# Shaping a minibinder against ElaA

A histidine sits on a surface loop of ElaA, a protein from Bacillaceae, just ahead of a helix bearing a glutamate, an arginine and a lysine. This patch is part of the site addressed here by a 63-residue minibinder. Every structure and every effect on binding described below is a computational prediction, not a measurement.

Target sequence: MALEWKVRSFEELGTEDLYDILKLRVDVFIVEQNSPYKDLDGKDQTTWHLTATDEGKLVAYARLFDVDEQREARIGRVIVSADARTGGLGQELMRRSIQWLDEKWQRPVIRITAQAHLERFYEKVGFVAVSEPFDEDGILHIAMLRK

Starting binder sequence: DDEEFYKFLYRNMLRALGEDNPEEVKDFLKENAEMVKKSYDDDDALILLFEKFFKKYGLKYYQ

In the starting model, the binder's first helix lies against target Glu119, Arg120 and Pro133. Its third helix runs past target His117, Leu118, Arg120 and Lys124, and its C-terminal tail reaches target Phe29, Gln33, Gln115 and Ile139. All swaps are in the binder, and each design is compared with the best one so far, called the reference.

## 1. Ser39Asn/Lys60His

The predicted effect of Ser39Asn/Lys60His on affinity is strongly detrimental. Binder Ser39, in the second helix, has no steady contact with the target, while Lys60, in the tail, rests against target Ile139. The variant cannot be placed on the target with confidence. Exchanging a long, flexible chain for a short ring at the interface is the more obvious suspect, but the swaps are not separated. The starting binder remains the reference.

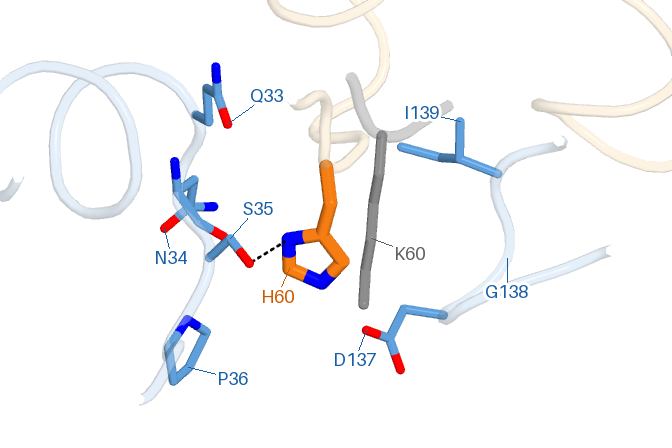
Lys60His near target Gln33, Ser35 and Ile139, with the old side chain gray, the new one orange and target residues blue. The close-ups each come from a single predicted structure, whose polar contacts are dashed; the text counts only contacts that most of the models share.

## 2. Tyr61His

Tyr61His likely makes the design a looser binder than the reference. Tyr61, in the binder's tail, makes a backbone hydrogen bond to target Gln33, and with histidine no reliable bound arrangement emerges. Histidine has the same backbone atoms, so that bond alone does not explain the loss. The larger ring may help hold the tail in shape. Tyr61 stays.

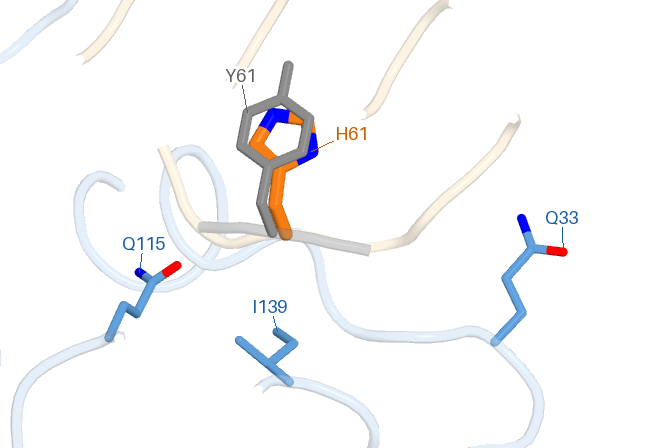
Tyr61His with target Gln33, Gln115 and Ile139.

## 3. Leu46Glu

Leu46Glu, placed in the reference, shifts predicted binding favorably. Leu46, in the binder's third helix, lies against target Arg120. Glutamate preserves this contact and adds a salt bridge to the same residue. Arginine offers both a hydrocarbon stem and a positive tip, and the gain plausibly comes from glutamate complementing both, where leucine suits only the stem. This design becomes the reference.

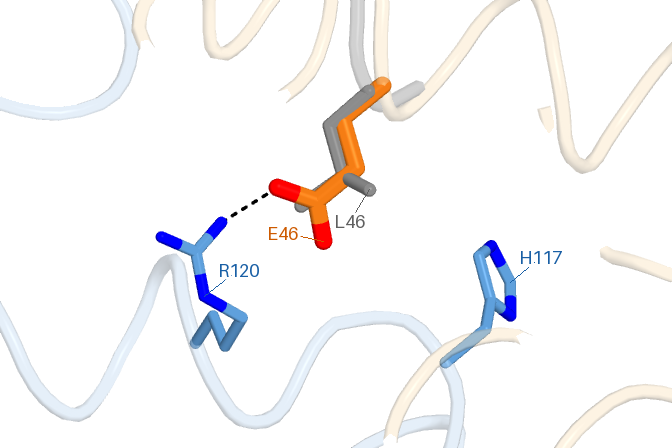
Leu46Glu with target His117 and Arg120.

## 4. Phe50Arg

Phe50Arg is likely to be very detrimental to binding relative to the reference. Binder Phe50, a turn further along the third helix, packs against target His117, and the arginine variant has no dependable pose. A flat, nonpolar ring makes a good partner for a histidine ring, which a flexible, charged chain probably cannot replace. Phe50 is retained.

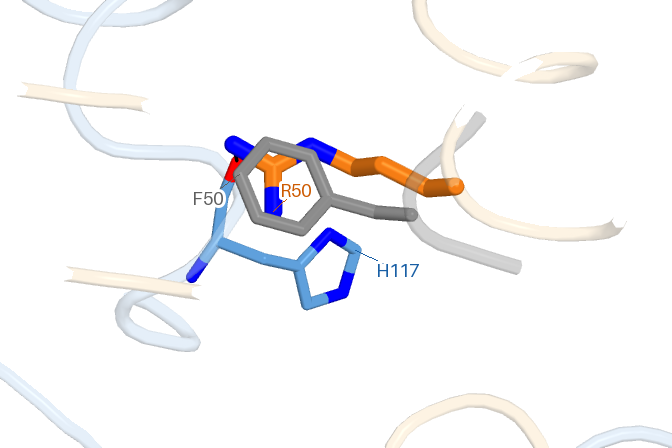
Phe50Arg beside target His117.

## 5. Tyr61Met/Gln63Arg

The computed effect of Tyr61Met/Gln63Arg on affinity is a large loss. In the reference, binder Tyr61 has its backbone bond to target Gln33, while the terminal Gln63 touches target Glu32 and Arg85 and makes a backbone hydrogen bond to the latter. The variant's position on the target is uncertain. Removing the tyrosine ring and bringing a positive charge near Arg85 could each contribute. Neither swap is kept.

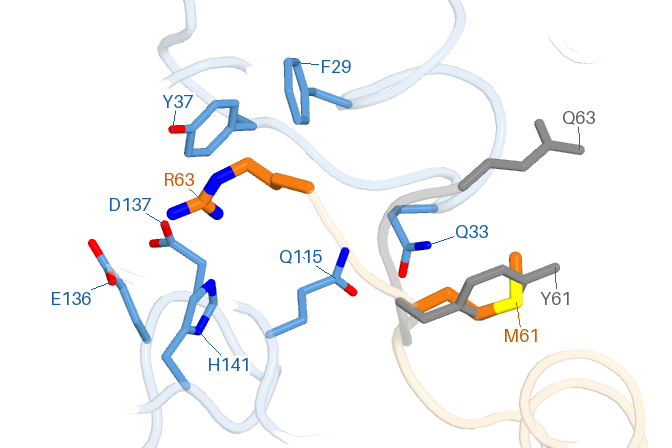
Tyr61Met/Gln63Arg laid onto the earlier design's pose, with target residues including Phe29, Gln33, Tyr37 and Gln115.

## 6. Lys60Leu

Lys60Leu likely yields a much looser binder than the reference. In the current model, binder Lys60 both leans on target Ile139 and hydrogen bonds to target Ser35. With leucine, no convincing complex forms. Leucine could supply nonpolar surface, but it lacks the reach and the amino group of lysine. Together with design 1, this suggests that the position needs a long chain with a polar end, and Lys60 stays.

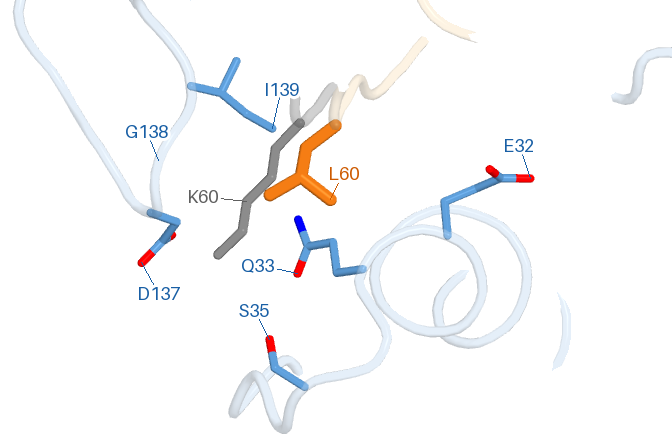
Lys60Leu with target Ser35, Gly138, Ile139 and nearby residues.

## 7. Phe8Met/Tyr61Leu

Introducing Phe8Met/Tyr61Leu shifts predicted binding sharply for the worse. Phe8, in the binder's first helix, covers target Glu119 and Arg120, and Tyr61 makes the backbone bond to target Gln33. Both swaps replace an aromatic ring with a nonaromatic, hydrophobic chain, and the resulting pose is unreliable. This design cannot apportion the loss between them. The reference is unchanged.

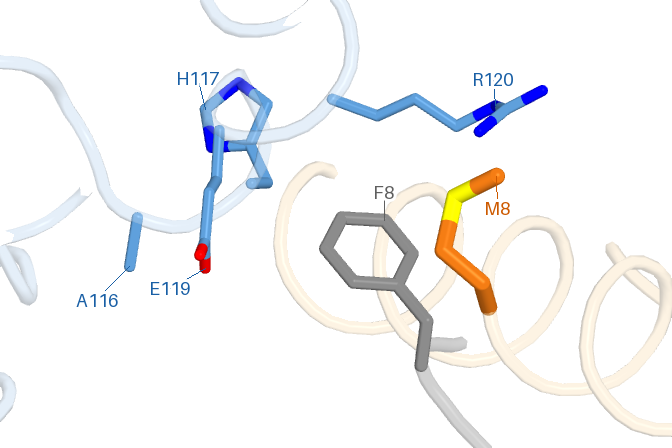
Phe8Met with target Ala116, His117, Glu119 and Arg120.

## 8. Phe5Glu/Arg15Gln

Phe5Glu/Arg15Gln is likely neutral for binding relative to the reference. In the binder's first helix, Phe5 rests on target Arg120 and Arg15 on target Pro133. Glu5 forms a salt bridge with Arg120, while Gln15 only grazes target Pro133 and Leu140. Meanwhile, binder Glu46 loses its own bridge to Arg120, and binder Asp43 loses a hydrogen bond to target Gln91. The new bridge appears to replace the old one rather than add to it, although the two swaps could also offset each other. Neither is carried forward.

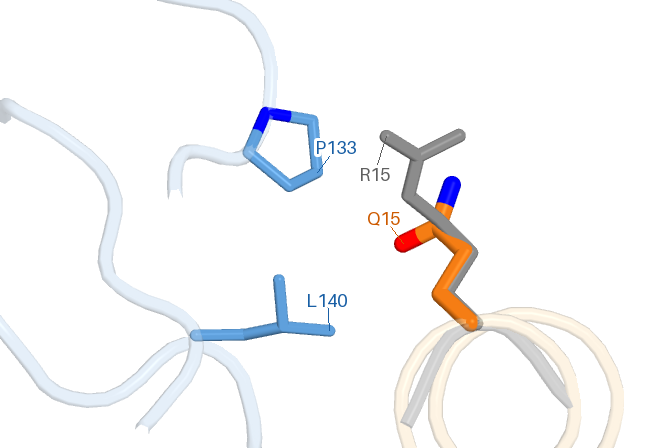
Arg15Gln with target Pro133 and Leu140.

## 9. Phe8Arg

The predicted effect of Phe8Arg on affinity is severely detrimental. Binder Phe8 lies across target Glu119 and Arg120, and the variant finds no trustworthy placement. An arginine might in principle pair with Glu119, but it also brings a like charge near Arg120 and gives up the broad face of the ring. The position seems to depend on aromatic packing, and Phe8 stays.

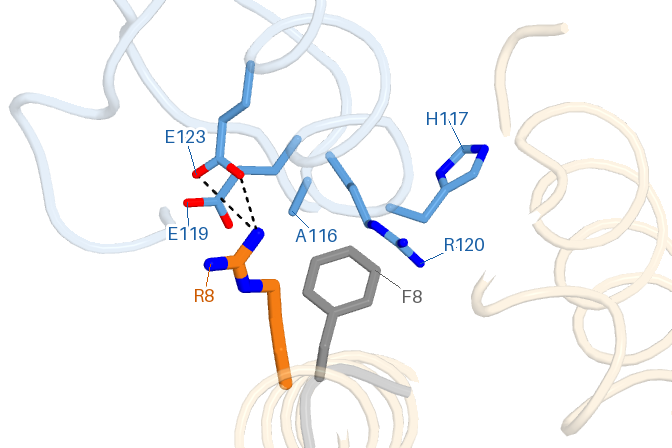
Phe8Arg with target His117, Glu119, Arg120 and their neighbors.

## 10. Gln63Ile

Gln63Ile likely makes the binder far looser than the reference. Isoleucine at the binder's C-terminus still touches target Glu32 and Arg85, but the backbone hydrogen bond that Gln63 makes to Arg85 is gone. A bulky, branched, nonpolar side chain may fit poorly beside these charged residues and displace the chain end. The swap is discarded.

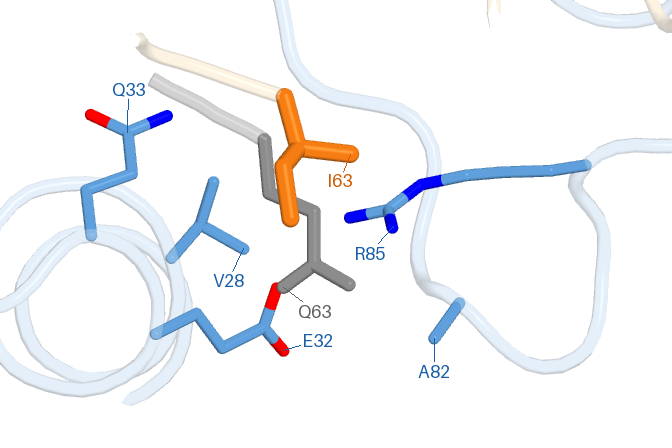
Gln63Ile with target Val28, Glu32, Gln33, Ala82 and Arg85.

## 11. Phe5Gln

Phe5Gln, placed in the reference, shifts modelled binding unfavorably. Packing against target Arg120 gives way to a hydrogen bond with it. Binder Glu4 also gains a backbone hydrogen bond to Arg120, and binder Phe8 reaches target His117. However, the binder loses the Glu46 salt bridge to Arg120 and the Lys60 bond to target Ser35. As in design 8, a polar residue at position 5 seems to compete with Glu46 for the arginine. The reference stands.

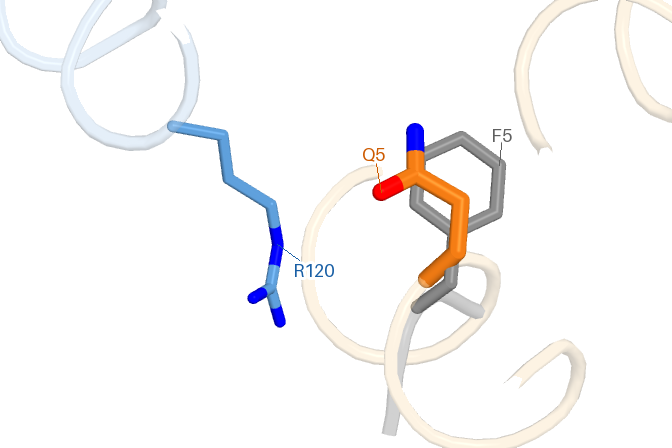
Phe5Gln beside target Arg120.

## 12. Phe5Val/Tyr62Ser

Phe5Val/Tyr62Ser is likely detrimental to binding relative to the reference. Binder Val5 still touches target Arg120, as phenylalanine does. In the tail, Tyr62 nestles among target Phe29, Gln33, Gln115 and Ile139, with a backbone hydrogen bond to Gln115. Serine keeps that bond and the Gln33 contact and adds a further hydrogen bond to Gln115, but no longer packs against Phe29, Gln115 or Ile139.

Elsewhere, binder Phe8 gains contact with target His117, and binder Lys60 with target Gly138. The space left by the tyrosine ring is a plausible cause of the loss, though this pair alone cannot establish it. The design is set aside.

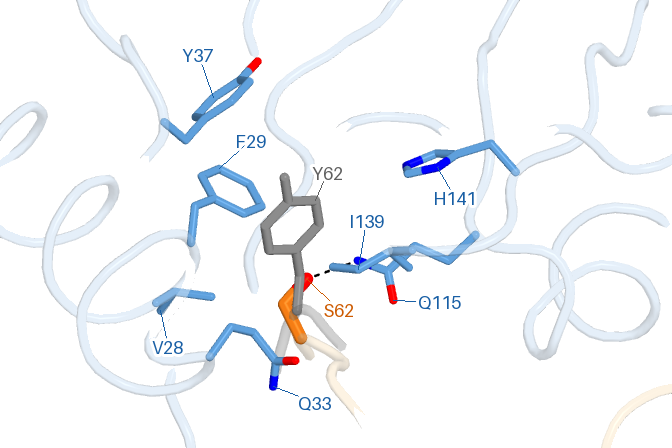
Tyr62Ser with target residues including Phe29, Gln33, Gln115 and Ile139.

## 13. Phe8Met

The computed effect of Phe8Met alone on affinity is strongly detrimental. Methionine keeps the contact with target Arg120 but not with Glu119, and binder Lys60 loses its bond to target Ser35. Hydrophobicity is apparently not enough here, which again points to the shape of the ring. This swap could account for the result of design 7 by itself, leaving the effect of Tyr61Leu unknown. Phe8 is retained.

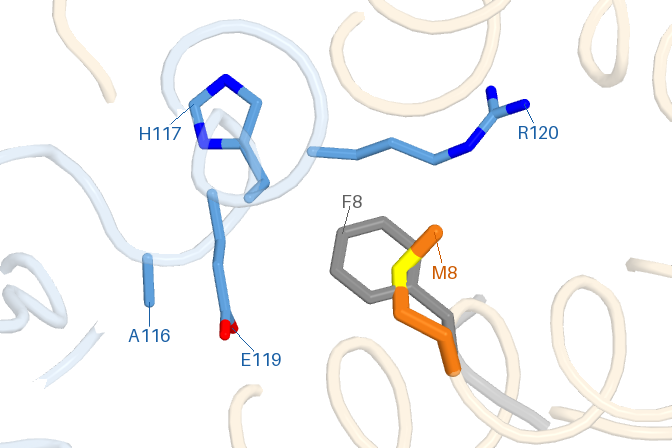
Phe8Met as a single swap, with target Ala116, His117, Glu119 and Arg120.

## 14. Ile47Ser

Ile47Ser likely gives a looser binder than the reference. Ile47, in the binder's third helix, packs against target Leu118, whereas serine makes no lasting contact with the target. The bond from binder Lys60 to target Ser35 also disappears. A small, polar side chain probably leaves the leucine without its hydrophobic partner, so Ile47 stays.

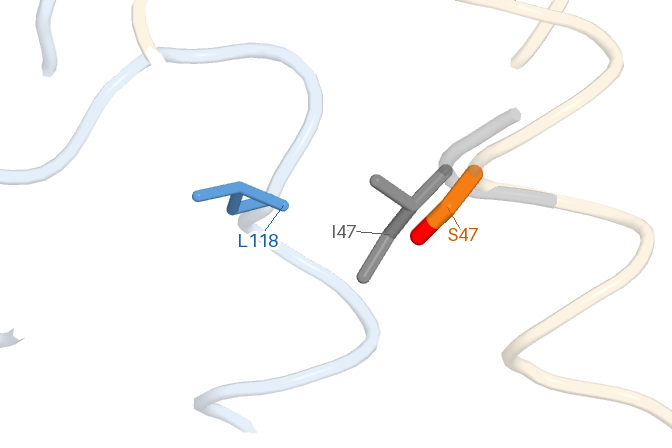
Ile47Ser beside target Leu118.

## 15. Phe50Thr

Putting Phe50Thr into the reference shifts predicted binding very unfavorably. Without the ring that rests on target His117, the binder again lacks a well-defined pose. Long, charged arginine and short, neutral threonine both do badly here, which suggests that the cause is the missing phenylalanine more than any property of its replacement. The swap is not kept.

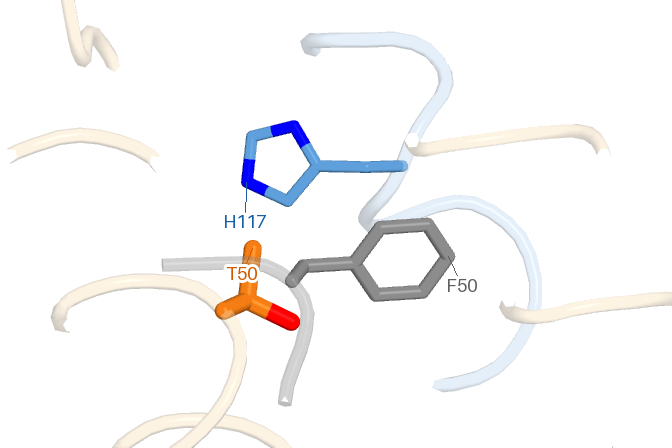
Phe50Thr beside target His117.

## 16. Phe5Val

Phe5Val alone is likely beneficial for binding relative to the reference. Valine only brushes target Arg120, where phenylalanine packs against it, and binder Phe8 gains contact with target His117. That gain cannot be the whole explanation, since it also appears in designs 11 and 12. A small, nonpolar residue may let the first helix settle without drawing Arg120 away from binder Glu46. The result also implicates Tyr62Ser in the loss in design 12. This design becomes the reference.

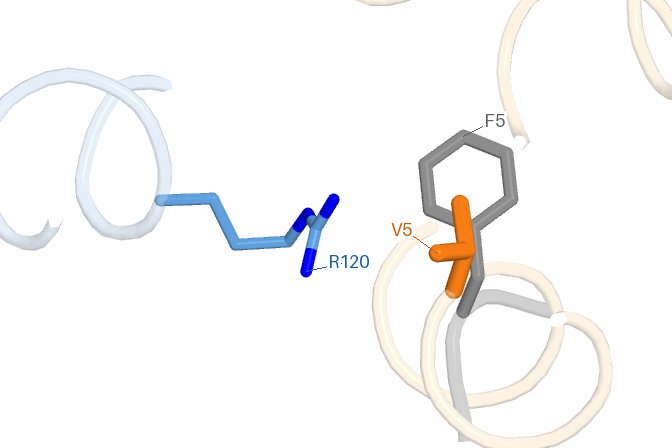
Phe5Val beside target Arg120.

## 17. Asn12Ile/Gln63Ala

The predicted effect of Asn12Ile/Gln63Ala on affinity is beneficial. Asn12, in the binder's first helix, scarcely reaches target Ala116 and His117, while isoleucine packs against both. Gln63 in this reference only skims target Val28, Glu32, Gln33 and Arg85, and alanine keeps light contact with all but Gln33.

Binder Arg15 gains a hydrogen bond to the backbone of target Pro133 and packs against target Leu140. Binder Lys60 stops packing against target Ser35 but still hydrogen bonds to it. The added nonpolar surface at position 12 is an attractive explanation, but neither swap is tested alone. Both are carried forward.

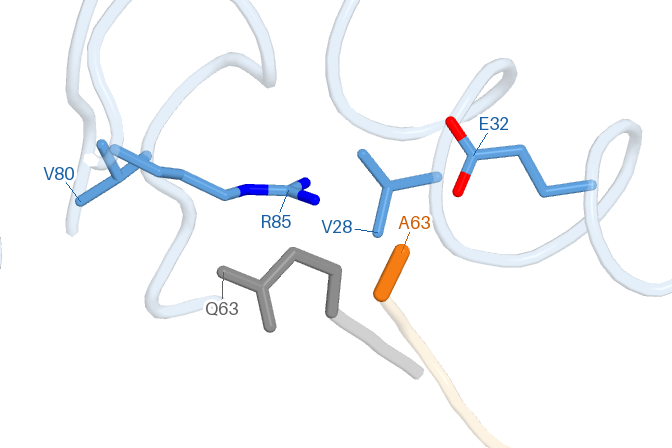
Gln63Ala with target Val28, Glu32, Val80 and Arg85.

## The resulting binder

Design 17 is the best overall, combining Phe5Val, Asn12Ile, Leu46Glu and Gln63Ala. It is predicted to bind far better than the starting binder, and its interface is modelled with confidence.

Final binder sequence: DDEEVYKFLYRIMLRALGEDNPEEVKDFLKENAEMVKKSYDDDDAEILLFEKFFKKYGLKYYA

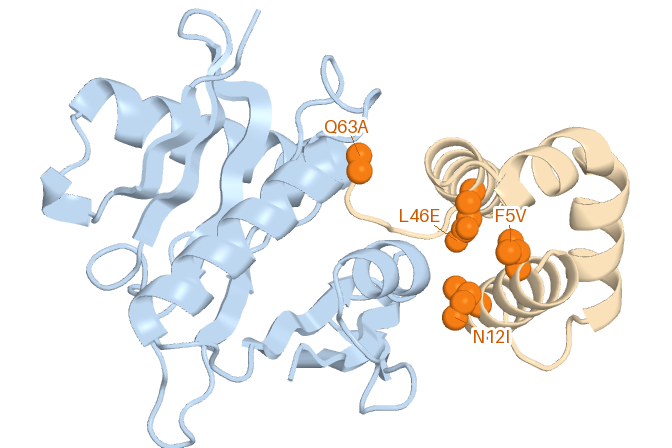
The final complex, with the target pale blue, the binder pale orange and side chains that differ from the start as orange spheres.

## What ElaA wants from a binder

The predictions favor a nonpolar surround for target His117 and Leu118. Binder Phe8 and Phe50 provide rings against the histidine, and every replacement tried at either position brings a large predicted loss. Ile47 covers the leucine. Ile12 and Phe54 complete the cluster, though their individual contributions are untested.

At target Arg120, the predictions favor a glutamate at binder position 46 and a small, nonpolar residue at position 5. In the final model, binder Asp43 also pairs with target Lys124, and binder Arg11 with target Glu119 and Glu132, but neither is varied here.

In the tail, the models favor Lys60 reaching target Ser35 and Ile139, tyrosine at position 61, and the Tyr62 ring among target Phe29, Gln33, Gln115 and Ile139. Position 63 accommodates glutamine or alanine, while isoleucine is disfavored. The changes to avoid, on these predictions, are removing the rings at positions 8, 50 and 62, replacing Lys60 or Tyr61, shrinking Ile47 to a polar residue, and adding a polar group that competes with Glu46 for target Arg120.